The surface this antibody covers on the bacterial endoribonuclease YbeY centres on a pair of strands and the loop between them, with parts of helices alongside. It offers nonpolar side chains, charged groups and exposed backbone.

Target sequence: MNSETFTITNKTKGALPSVPFAKIKDIAMGKGYSLSLVFIGERRSKKLNGSYRNKNKSTNVLSFTLDKKNGEIFITPAVVKKQTKKFGRNFQNLVAFLFIHGLMHLKGMDHGSTMERAEQKLRKQFGI

Starting antibody Fv: VH: QVQLVQSGAEVKKPGSSVKVSCKASGGDFIISSISWVRQAPGQGLEYLGYIALLLDKTRYNQKFKGRVTITADKSTSTAYMELSSLRSEDTAVYYCARGEIYNHFFGWAAYWGQGTMVTVSS VL: DVVMTQSPLSLPVTLGQPASISCRSSQSLQFNETDSLLYWFQQRPGQSPRRLIYKASNLDSGVPDRFSGSGSGTDFTLKISRVEAEDVGVYYCMQGTSLPFTFGQGTKLEIK

Here is the predicted structure of the unmutated complex.
Amino acid sequence: MNSETFTITNKTKGALPSVPFAKIKDIAMGKGYSLSLVFIGERRSKKLNGSYRNKNKSTNVLSFTLDKKNGEIFITPAVVKKQTKKFGRNFQNLVAFLFIHGLMHLKGMDHGSTMERAEQKLRKQFGI
Amino acid sequence: QVQLVQSGAEVKKPGSSVKVSCKASGGDFIISSISWVRQAPGQGLEYLGYIALLLDKTRYNQKFKGRVTITADKSTSTAYMELSSLRSEDTAVYYCARGEIYNHFFGWAAYWGQGTMVTVSS
Amino acid sequence: DVVMTQSPLSLPVTLGQPASISCRSSQSLQFNETDSLLYWFQQRPGQSPRRLIYKASNLDSGVPDRFSGSGSGTDFTLKISRVEAEDVGVYYCMQGTSLPFTFGQGTKLEIK
Repeated sequence: MNSETFTITNKTKGALPSVPFAKIKDIAMGKGYSLSLVFIGERRSKKLNGSYRNKNKSTNVLSFTLDKKNGEIFITPAVVKKQTKKFGRNFQNLVAFLFIHGLMHLKGMDHGSTMERAEQKLRKQFGI
Repeated sequence: QVQLVQSGAEVKKPGSSVKVSCKASGGDFIISSISWVRQAPGQGLEYLGYIALLLDKTRYNQKFKGRVTITADKSTSTAYMELSSLRSEDTAVYYCARGEIYNHFFGWAAYWGQGTMVTVSS
Repeated sequence: DVVMTQSPLSLPVTLGQPASISCRSSQSLQFNETDSLLYWFQQRPGQSPRRLIYKASNLDSGVPDRFSGSGSGTDFTLKISRVEAEDVGVYYCMQGTSLPFTFGQGTKLEIK
């Protein structure tokens, strides 16, 4: 799962979901975009969310843009598992859904309708 | 108030290494980036790389990959730049500069240290 | 590498008169429709650089409002509406879109 422009790091004890992360990343961001995807526990998620967004609680996904062609996404599987019913998606599908959401934030999208359309187009392509 | 204080001037022989320190005070060190930039005598500015402290992520100018190492010690709010295999063309003033780079802020190099003269001569 | 080209390289100006410095990039510096990753720095004689402007047009705190930045895409301008003696120095533009971040050659502003 690791390449020159895409790495996955699992800092949890659970298995990685069977999602085509690399293919999704390349289509969304281009092959030249450098992305690090990190699966973290709730304690690390709470620390990152507190340091960055001044919120003392864990969250399902965080995206950090480092420069135009470099970013990092953190996903917290424990939080995602608690949210499957809310989203109406199984765990694997919800991880993919949140990964795509994080990619749209890395592209600089913060507009509700424009971002939603871009997310839905990409999800349709991958059956998510 | 944000301040960056660098280590003192160095005179080095070709082939040796130099390590410059950059101590930050004021502001929130953990959410900042520390960039390293050099200026050869009478010349412009050349970017070496940065460290993004929150994520412990370091990025380098490929021209210097293999010779430059950027690190930080969060407990002392100090960043370091080490340049190895020194040559006479590495003679320059080396600056550290602090900014914030996360998401869409892109606040590169907002505050600069005083500079550290590194002279490489035989 | 993104090439940054400044014009002019030497800028003699009469006190109280306006000054304008051009910066051109070999590639678009747009991150999105509103954000251009272009930065302006001032280096006074014997001093470290100081950031004046971030993201093309945003004036840093403590920088006099006689300084302004404009432009997008590949063409950018730094303006000083009324040059003062303290403005003497070298001005650099920098792109922050991709490593290595690169600077223009510098524009030396002098009082004539």

Every structure here, and every gain, loss or tie in binding, is a computed estimate rather than a measurement. Heavy-chain residues carry H:, light-chain residues L:, and target residues no prefix. Numbering runs sequentially along each chain. Each round compares a variant with the baseline, the best design so far.

## Round 1: H:R59K

H:Arg59, in CDR-H2, forms a salt bridge with Asp67 and rests against Asn70. What would you expect H:R59K to do to binding, if anything?

Result: Probably weaken it. The variant cannot be placed reliably on the target. Lysine is also positive, so charge alone seems not to decide the matter.

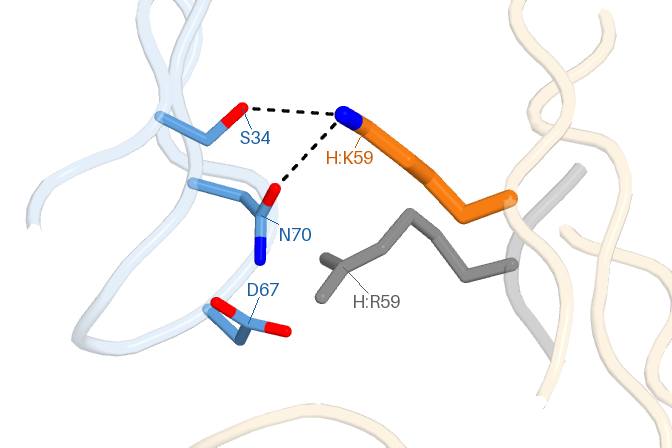
H:R59K beside Ser34, Asp67 and Asn70, with the old side chain gray, the new one orange and target residues blue. The close-ups each come from a single predicted structure, whose polar contacts are dashed; only those that persist from model to model count as bonds in the text.

## Round 2: H:L54S/H:R59H

H:Leu54 lies against Leu48 and Phe64, while H:Arg59 pairs with Asp67. Would you anticipate weaker binding from H:L54S/H:R59H?

Result: Yes, weaker binding is predicted. No dependable pose emerges. Small, polar serine may suit that nonpolar patch poorly, but either mutation could be responsible.

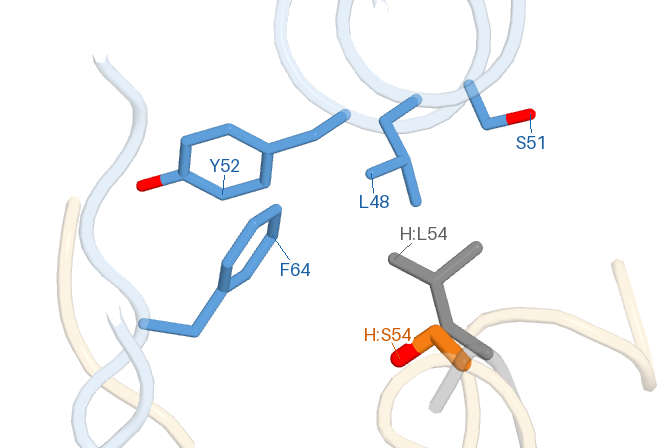
H:L54S, laid onto the baseline's pose, near Leu48, Ser51, Tyr52 and Phe64.

## Round 3: H:H104G

H:His104, in CDR-H3, touches Gly108 in a target loop. How would binding shift with H:H104G?

Result: It would probably strengthen greatly, and this variant becomes the baseline. H:Gly104 makes a backbone-to-backbone hydrogen bond with Thr65. Glycine's small size and flexibility plausibly help the loop settle against the strand.

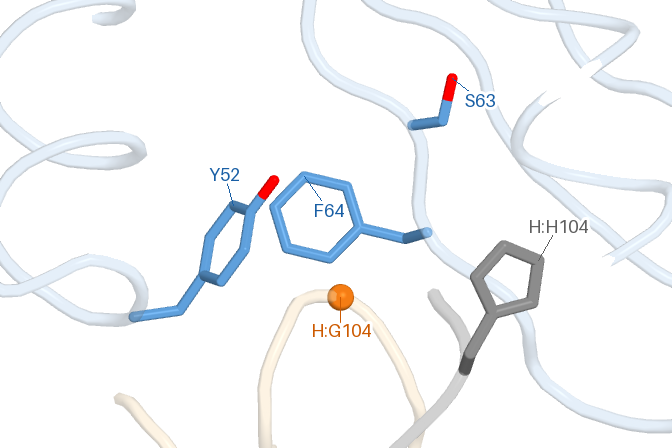
H:H104G near Tyr52, Ser63 and Phe64, with the old binder laid onto the new pose.

## Round 4: L:L37V

L:Leu37, in CDR-L1, leans on Lys68. If we introduce L:L37V, does binding go down?

Result: Yes, predicted binding drops sharply. The pose is uncertain, though shorter valine may fail to reach the nonpolar stem of Lys68.

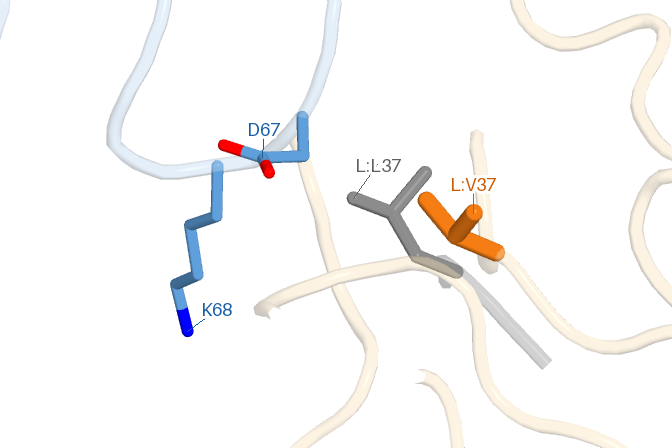
L:L37V beside Asp67 and Lys68.

## Round 5: H:F105M/H:W108Y

In CDR-H3, H:Phe105 contacts Thr65, while H:Trp108 touches Leu66 and hydrogen-bonds to its backbone. True or false: H:F105M/H:W108Y strengthens binding?

Result: True, computed binding improves, and both mutations join the baseline. Methionine keeps the Thr65 contact, and tyrosine keeps the hydrogen bond without the packing. The H:Gly104 backbone gains a bond to Tyr52, while L:Ser28 loses one to Lys68. Slimmer side chains may seat the loop better, though neither earns separate credit.

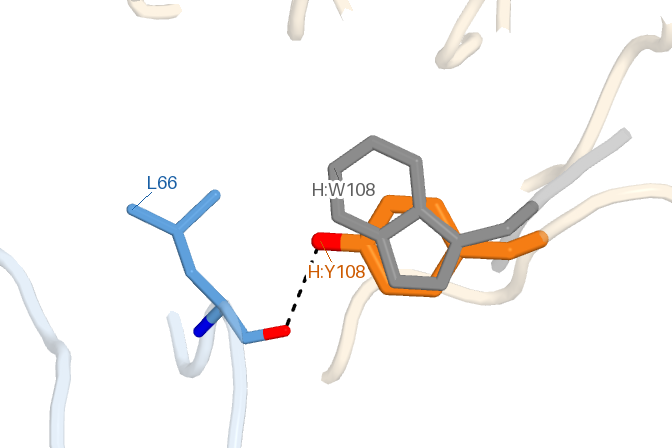
H:W108Y beside Leu66.

## Round 6: H:L54F/H:Y102I

H:Leu54 sits on Leu48 and Phe64, and H:Tyr102 grazes Tyr52. Does H:L54F/H:Y102I affect binding?

Result: It seems to: modelled binding weakens. Both new residues keep the same partners, so the contacts do not explain the loss.

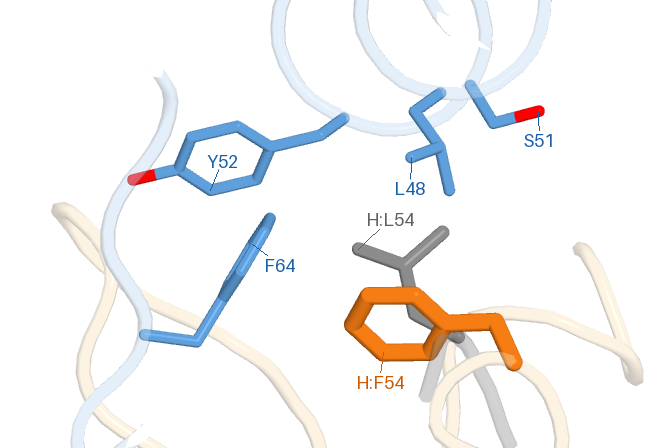
H:L54F among Leu48, Ser51, Tyr52 and Phe64.

## Round 7: H:R59Q

H:Arg59 still pairs with Asp67. What do you expect from H:R59Q, which removes the charge?

Result: Probably little change in binding, so the baseline stays. Glutamine only brushes Asn70, but nearby H:Lys57 gains a hydrogen bond to that residue. The salt bridge appears dispensable here, perhaps because the new bond compensates.

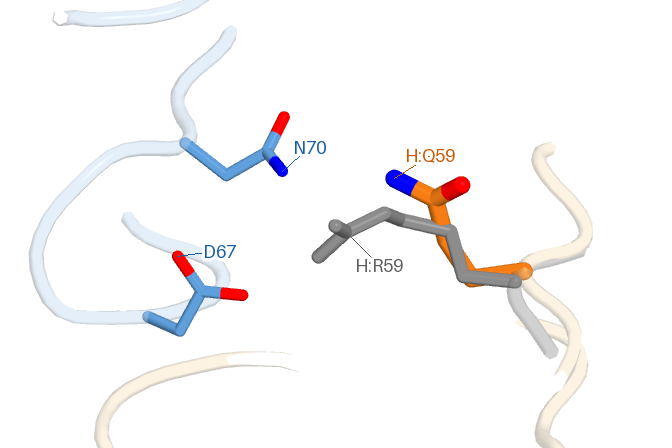
H:R59Q beside Asp67 and Asn70.

## Round 8: L:L37F/L:T97V

L:Leu37 now only grazes Lys68, while L:Thr97, in CDR-L3, rests against that lysine and bonds to it backbone to backbone. Should L:L37F/L:T97V bind less well than the baseline?

Result: No, comparable binding is predicted, and neither mutation is kept. Valine preserves threonine's contacts, and phenylalanine reaches Thr65, Asp67 and Lys68. H:Asp56 gains a salt bridge with Arg44, but CDR-H3 loses contacts with Tyr52 and Thr65, possibly cancelling the gains.

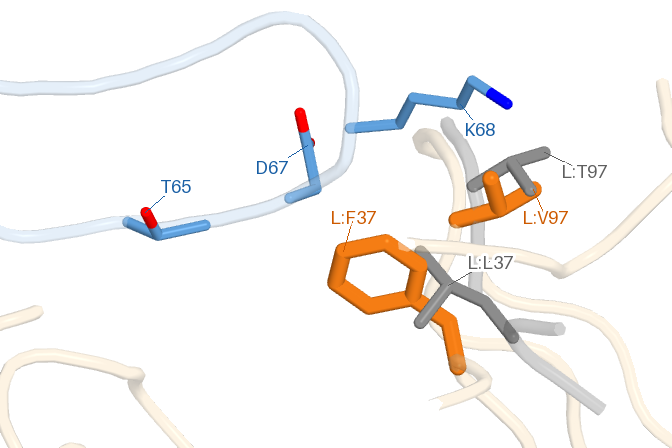
L:L37F/L:T97V near Thr65, Asp67 and Lys68.

## Round 9: H:N103P

H:Asn103, in CDR-H3, lightly touches Tyr52 and Asp110. How would binding respond to H:N103P?

Result: It would likely weaken greatly. Proline still skims Tyr52. Elsewhere, L:Phe31 loses its Lys68 contact, although hydrogen bonds to Asn70 and Lys68 appear. These mixed changes explain little, but proline's rigid ring may strain the backbone beside H:Gly104.

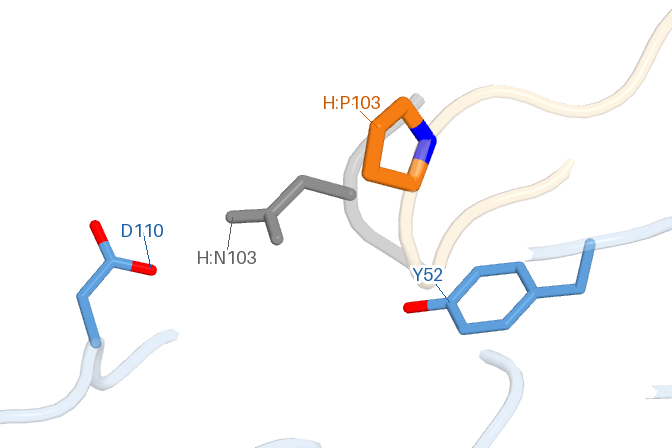
H:N103P near Tyr52 and Asp110.

## Round 10: H:Y108F/L:F101H

H:Tyr108 hydrogen-bonds to the Leu66 backbone, and L:Phe101, in CDR-L3, lies against Asp67. So if we make H:Y108F/L:F101H, does binding fall?

Result: Yes, it is predicted to fall steeply. Lacking the hydroxyl, H:Phe108 loses the bond and scarcely reaches Leu66, while L:His101 holds no lasting contact. Either loss could matter.

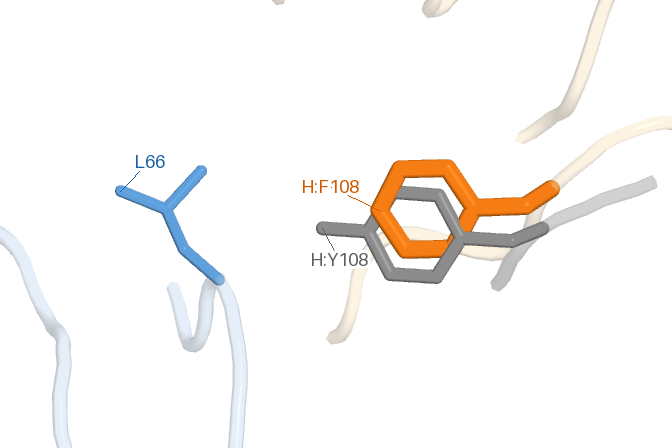
H:Y108F beside Leu66.

## Round 11: H:D28N

H:Asp28, in CDR-H1, just brushes Ser51 on a target helix. True or false: H:D28N strengthens binding?

Result: False; computed binding is essentially unchanged, and the baseline stands. Asparagine makes the same glancing contact, suggesting that charge matters little at this edge.

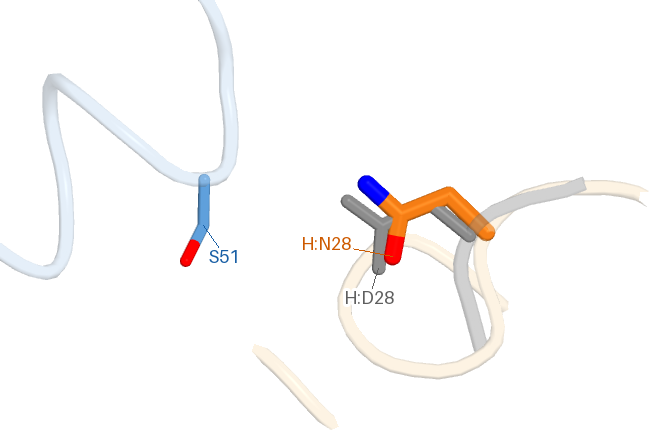
H:D28N beside Ser51.

## Round 12: H:R59Y/H:Y108V

H:Arg59 bridges to Asp67, and H:Tyr108 bonds to the Leu66 backbone. Does H:R59Y/H:Y108V make a difference?

Result: It seems to: predicted binding is much weaker. Neither replacement keeps a steady hold on the target, and other heavy-chain residues lose packing against Phe64 and Leu66. New contacts from H:Asp56 to Arg44 and L:Leu99 to Asp67 apparently cannot make up for this.

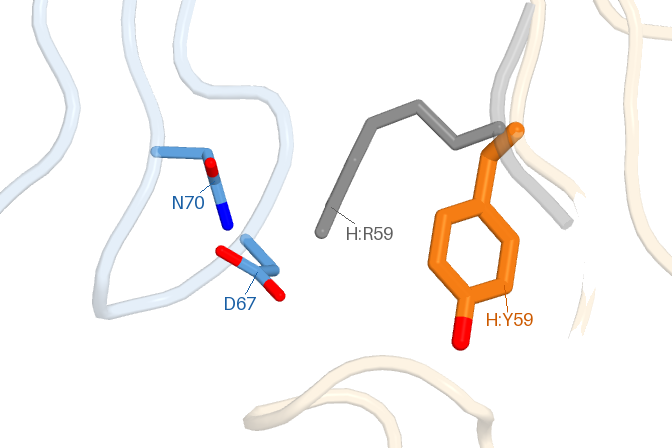
H:R59Y near Asp67 and Asn70.

## Round 13: H:D56G/L:L37D

H:Asp56, in CDR-H2, has no regular target partner, and L:Leu37 grazes Lys68. What would you expect H:D56G/L:L37D to do to binding?

Result: Probably weaken it severely. Neither new residue engages the target, despite aspartate's potential to pair with lysine. CDR-H2 contacts also shift: H:Tyr50 and H:Ala52 gain some, but H:Leu55 loses Phe64 and Leu66, and H:Lys57 loses Leu66. That lost nonpolar packing may be the cost.

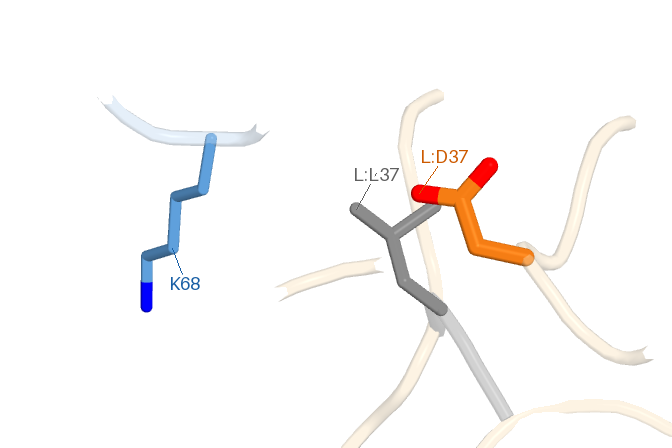
L:L37D near Lys68.

## Round 14: H:G104W/L:F31Y

The H:Gly104 backbone bonds to Tyr52 and Thr65. L:Phe31, in CDR-L1, covers Thr65, Lys68, Lys107 and Gly108. Would you anticipate poorer binding with H:G104W/L:F31Y?

Result: Yes, weaker binding is expected. Tryptophan keeps both bonds and adds packing against Tyr52, Arg53, Leu62 and Phe64. Tyrosine hydrogen-bonds to Thr65 and the Leu106 backbone but leaves both lysines. Loop strain or the lost lysine contacts might outweigh the additions.

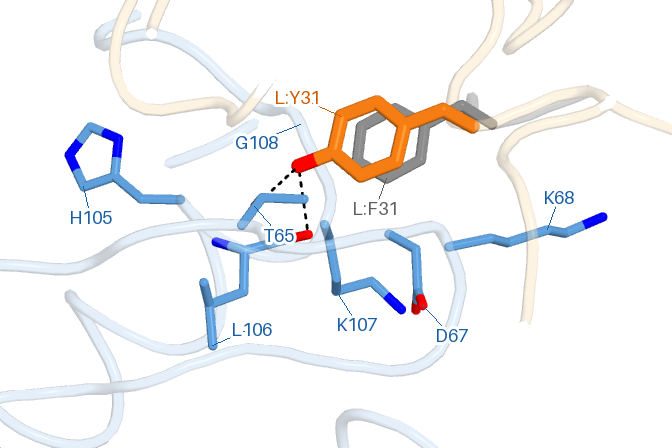
L:F31Y among Thr65, Asp67, Lys68, His105, Leu106, Lys107 and Gly108.

## Round 15: L:F101I

L:Phe101 rests against Asp67. Which way would L:F101I move binding, if at all?

Result: It would likely weaken a great deal. There is no trustworthy pose to inspect. Isoleucine is also nonpolar, so the ring's shape or reach may be what counts.

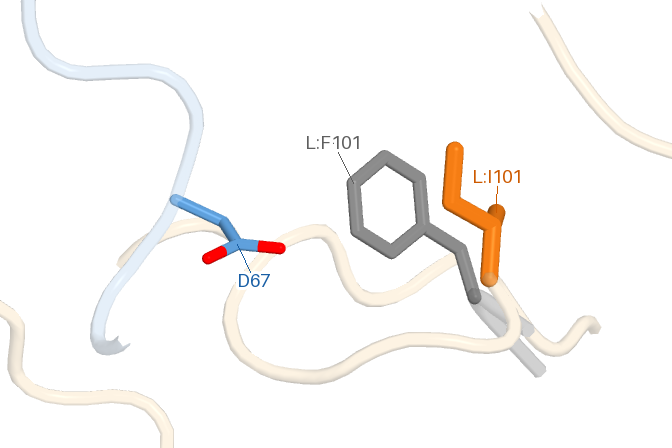
L:F101I beside Asp67.

## Round 16: H:G107D/L:G96W

H:Gly107, in CDR-H3, makes no stable target contact, and L:Gly96, in CDR-L3, hardly reaches Asp67. If we introduce H:G107D/L:G96W, does binding go down?

Result: No, predicted binding goes up, and both mutations enter the baseline. Tryptophan presses against Asp67, while the new aspartate finds no steady partner. H:Lys57 gains a hydrogen bond to Asn70, and L:Leu37 settles against Lys68. Tryptophan may fill a gap, but neither mutation is tested alone.

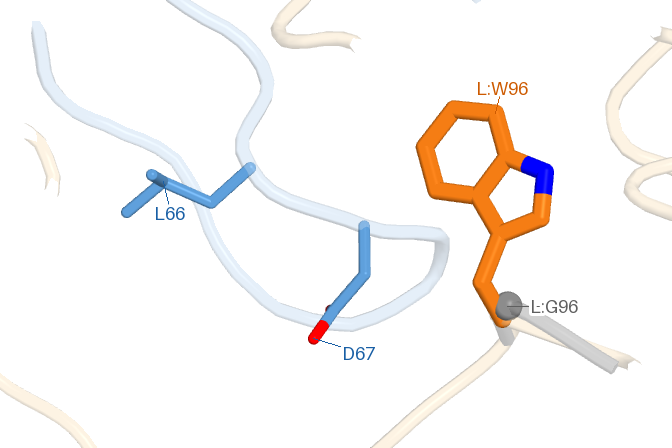
L:G96W beside Leu66 and Asp67.

## Round 17: H:Y108L/L:T97D

H:Tyr108 bonds to the Leu66 backbone, and L:Thr97 holds Lys68 through packing and a backbone bond. True or false: H:Y108L/L:T97D strengthens binding?

Result: False; modelled binding is far weaker. Aspartate keeps threonine's contacts and adds a salt bridge with Lys68, but leucine loses touch with the target. H:Phe106 also loses its backbone bond to Thr65, and CDR-H2 loses contacts with Leu66 and Asn70. A looser hold on the strand plausibly outweighs the new charge pair.

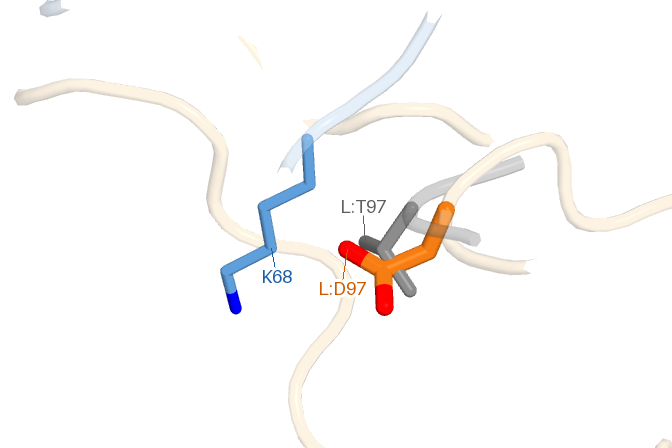
L:T97D beside Lys68.

## What this target wants

The best design overall is the round 16 variant, carrying H:H104G/H:F105M/H:G107D/H:W108Y/L:G96W. It is predicted to bind far better than the start, with a confidently modelled interface.

Its sequence: VH: QVQLVQSGAEVKKPGSSVKVSCKASGGDFIISSISWVRQAPGQGLEYLGYIALLLDKTRYNQKFKGRVTITADKSTSTAYMELSSLRSEDTAVYYCARGEIYNGMFDYAAYWGQGTMVTVSS VL: DVVMTQSPLSLPVTLGQPASISCRSSQSLQFNETDSLLYWFQQRPGQSPRRLIYKASNLDSGVPDRFSGSGSGTDFTLKISRVEAEDVGVYYCMQWTSLPFTFGQGTKLEIK

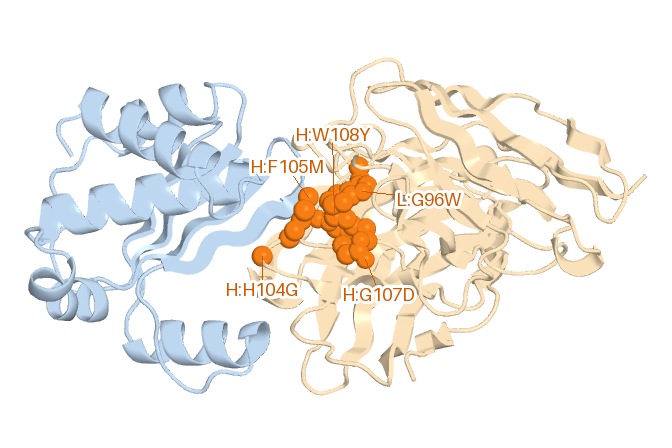
The whole final complex, with the target pale blue, the binder pale orange and side chains that differ from the start as orange spheres.

The predictions favor a binder that hydrogen-bonds to the target's backbone: H:Gly104 and H:Phe106 to Thr65, H:Tyr108 to Leu66, and L:Thr97 to Lys68. Glycine does best at H:104, and H:108 appears to need a long side chain that can donate a hydrogen bond.

Around those bonds, they favor nonpolar packing. H:Leu54 and H:Leu55 cover the patch formed by Leu48, Phe64, Leu66 and Phe74. L:Phe31 and a nonpolar residue at least as large as leucine at L:37 meet Lys68, while aromatic rings at L:96 and L:101 suit the region around Asp67. At H:59, arginine serves and glutamine ties with it, whereas lysine fares worse in the starting design.

The predictions argue against proline at H:103, valine at L:37 and isoleucine at L:101 and, from paired mutations, against removing the donor at H:108. Added salt bridges or extra contacts do not by themselves secure better predicted binding.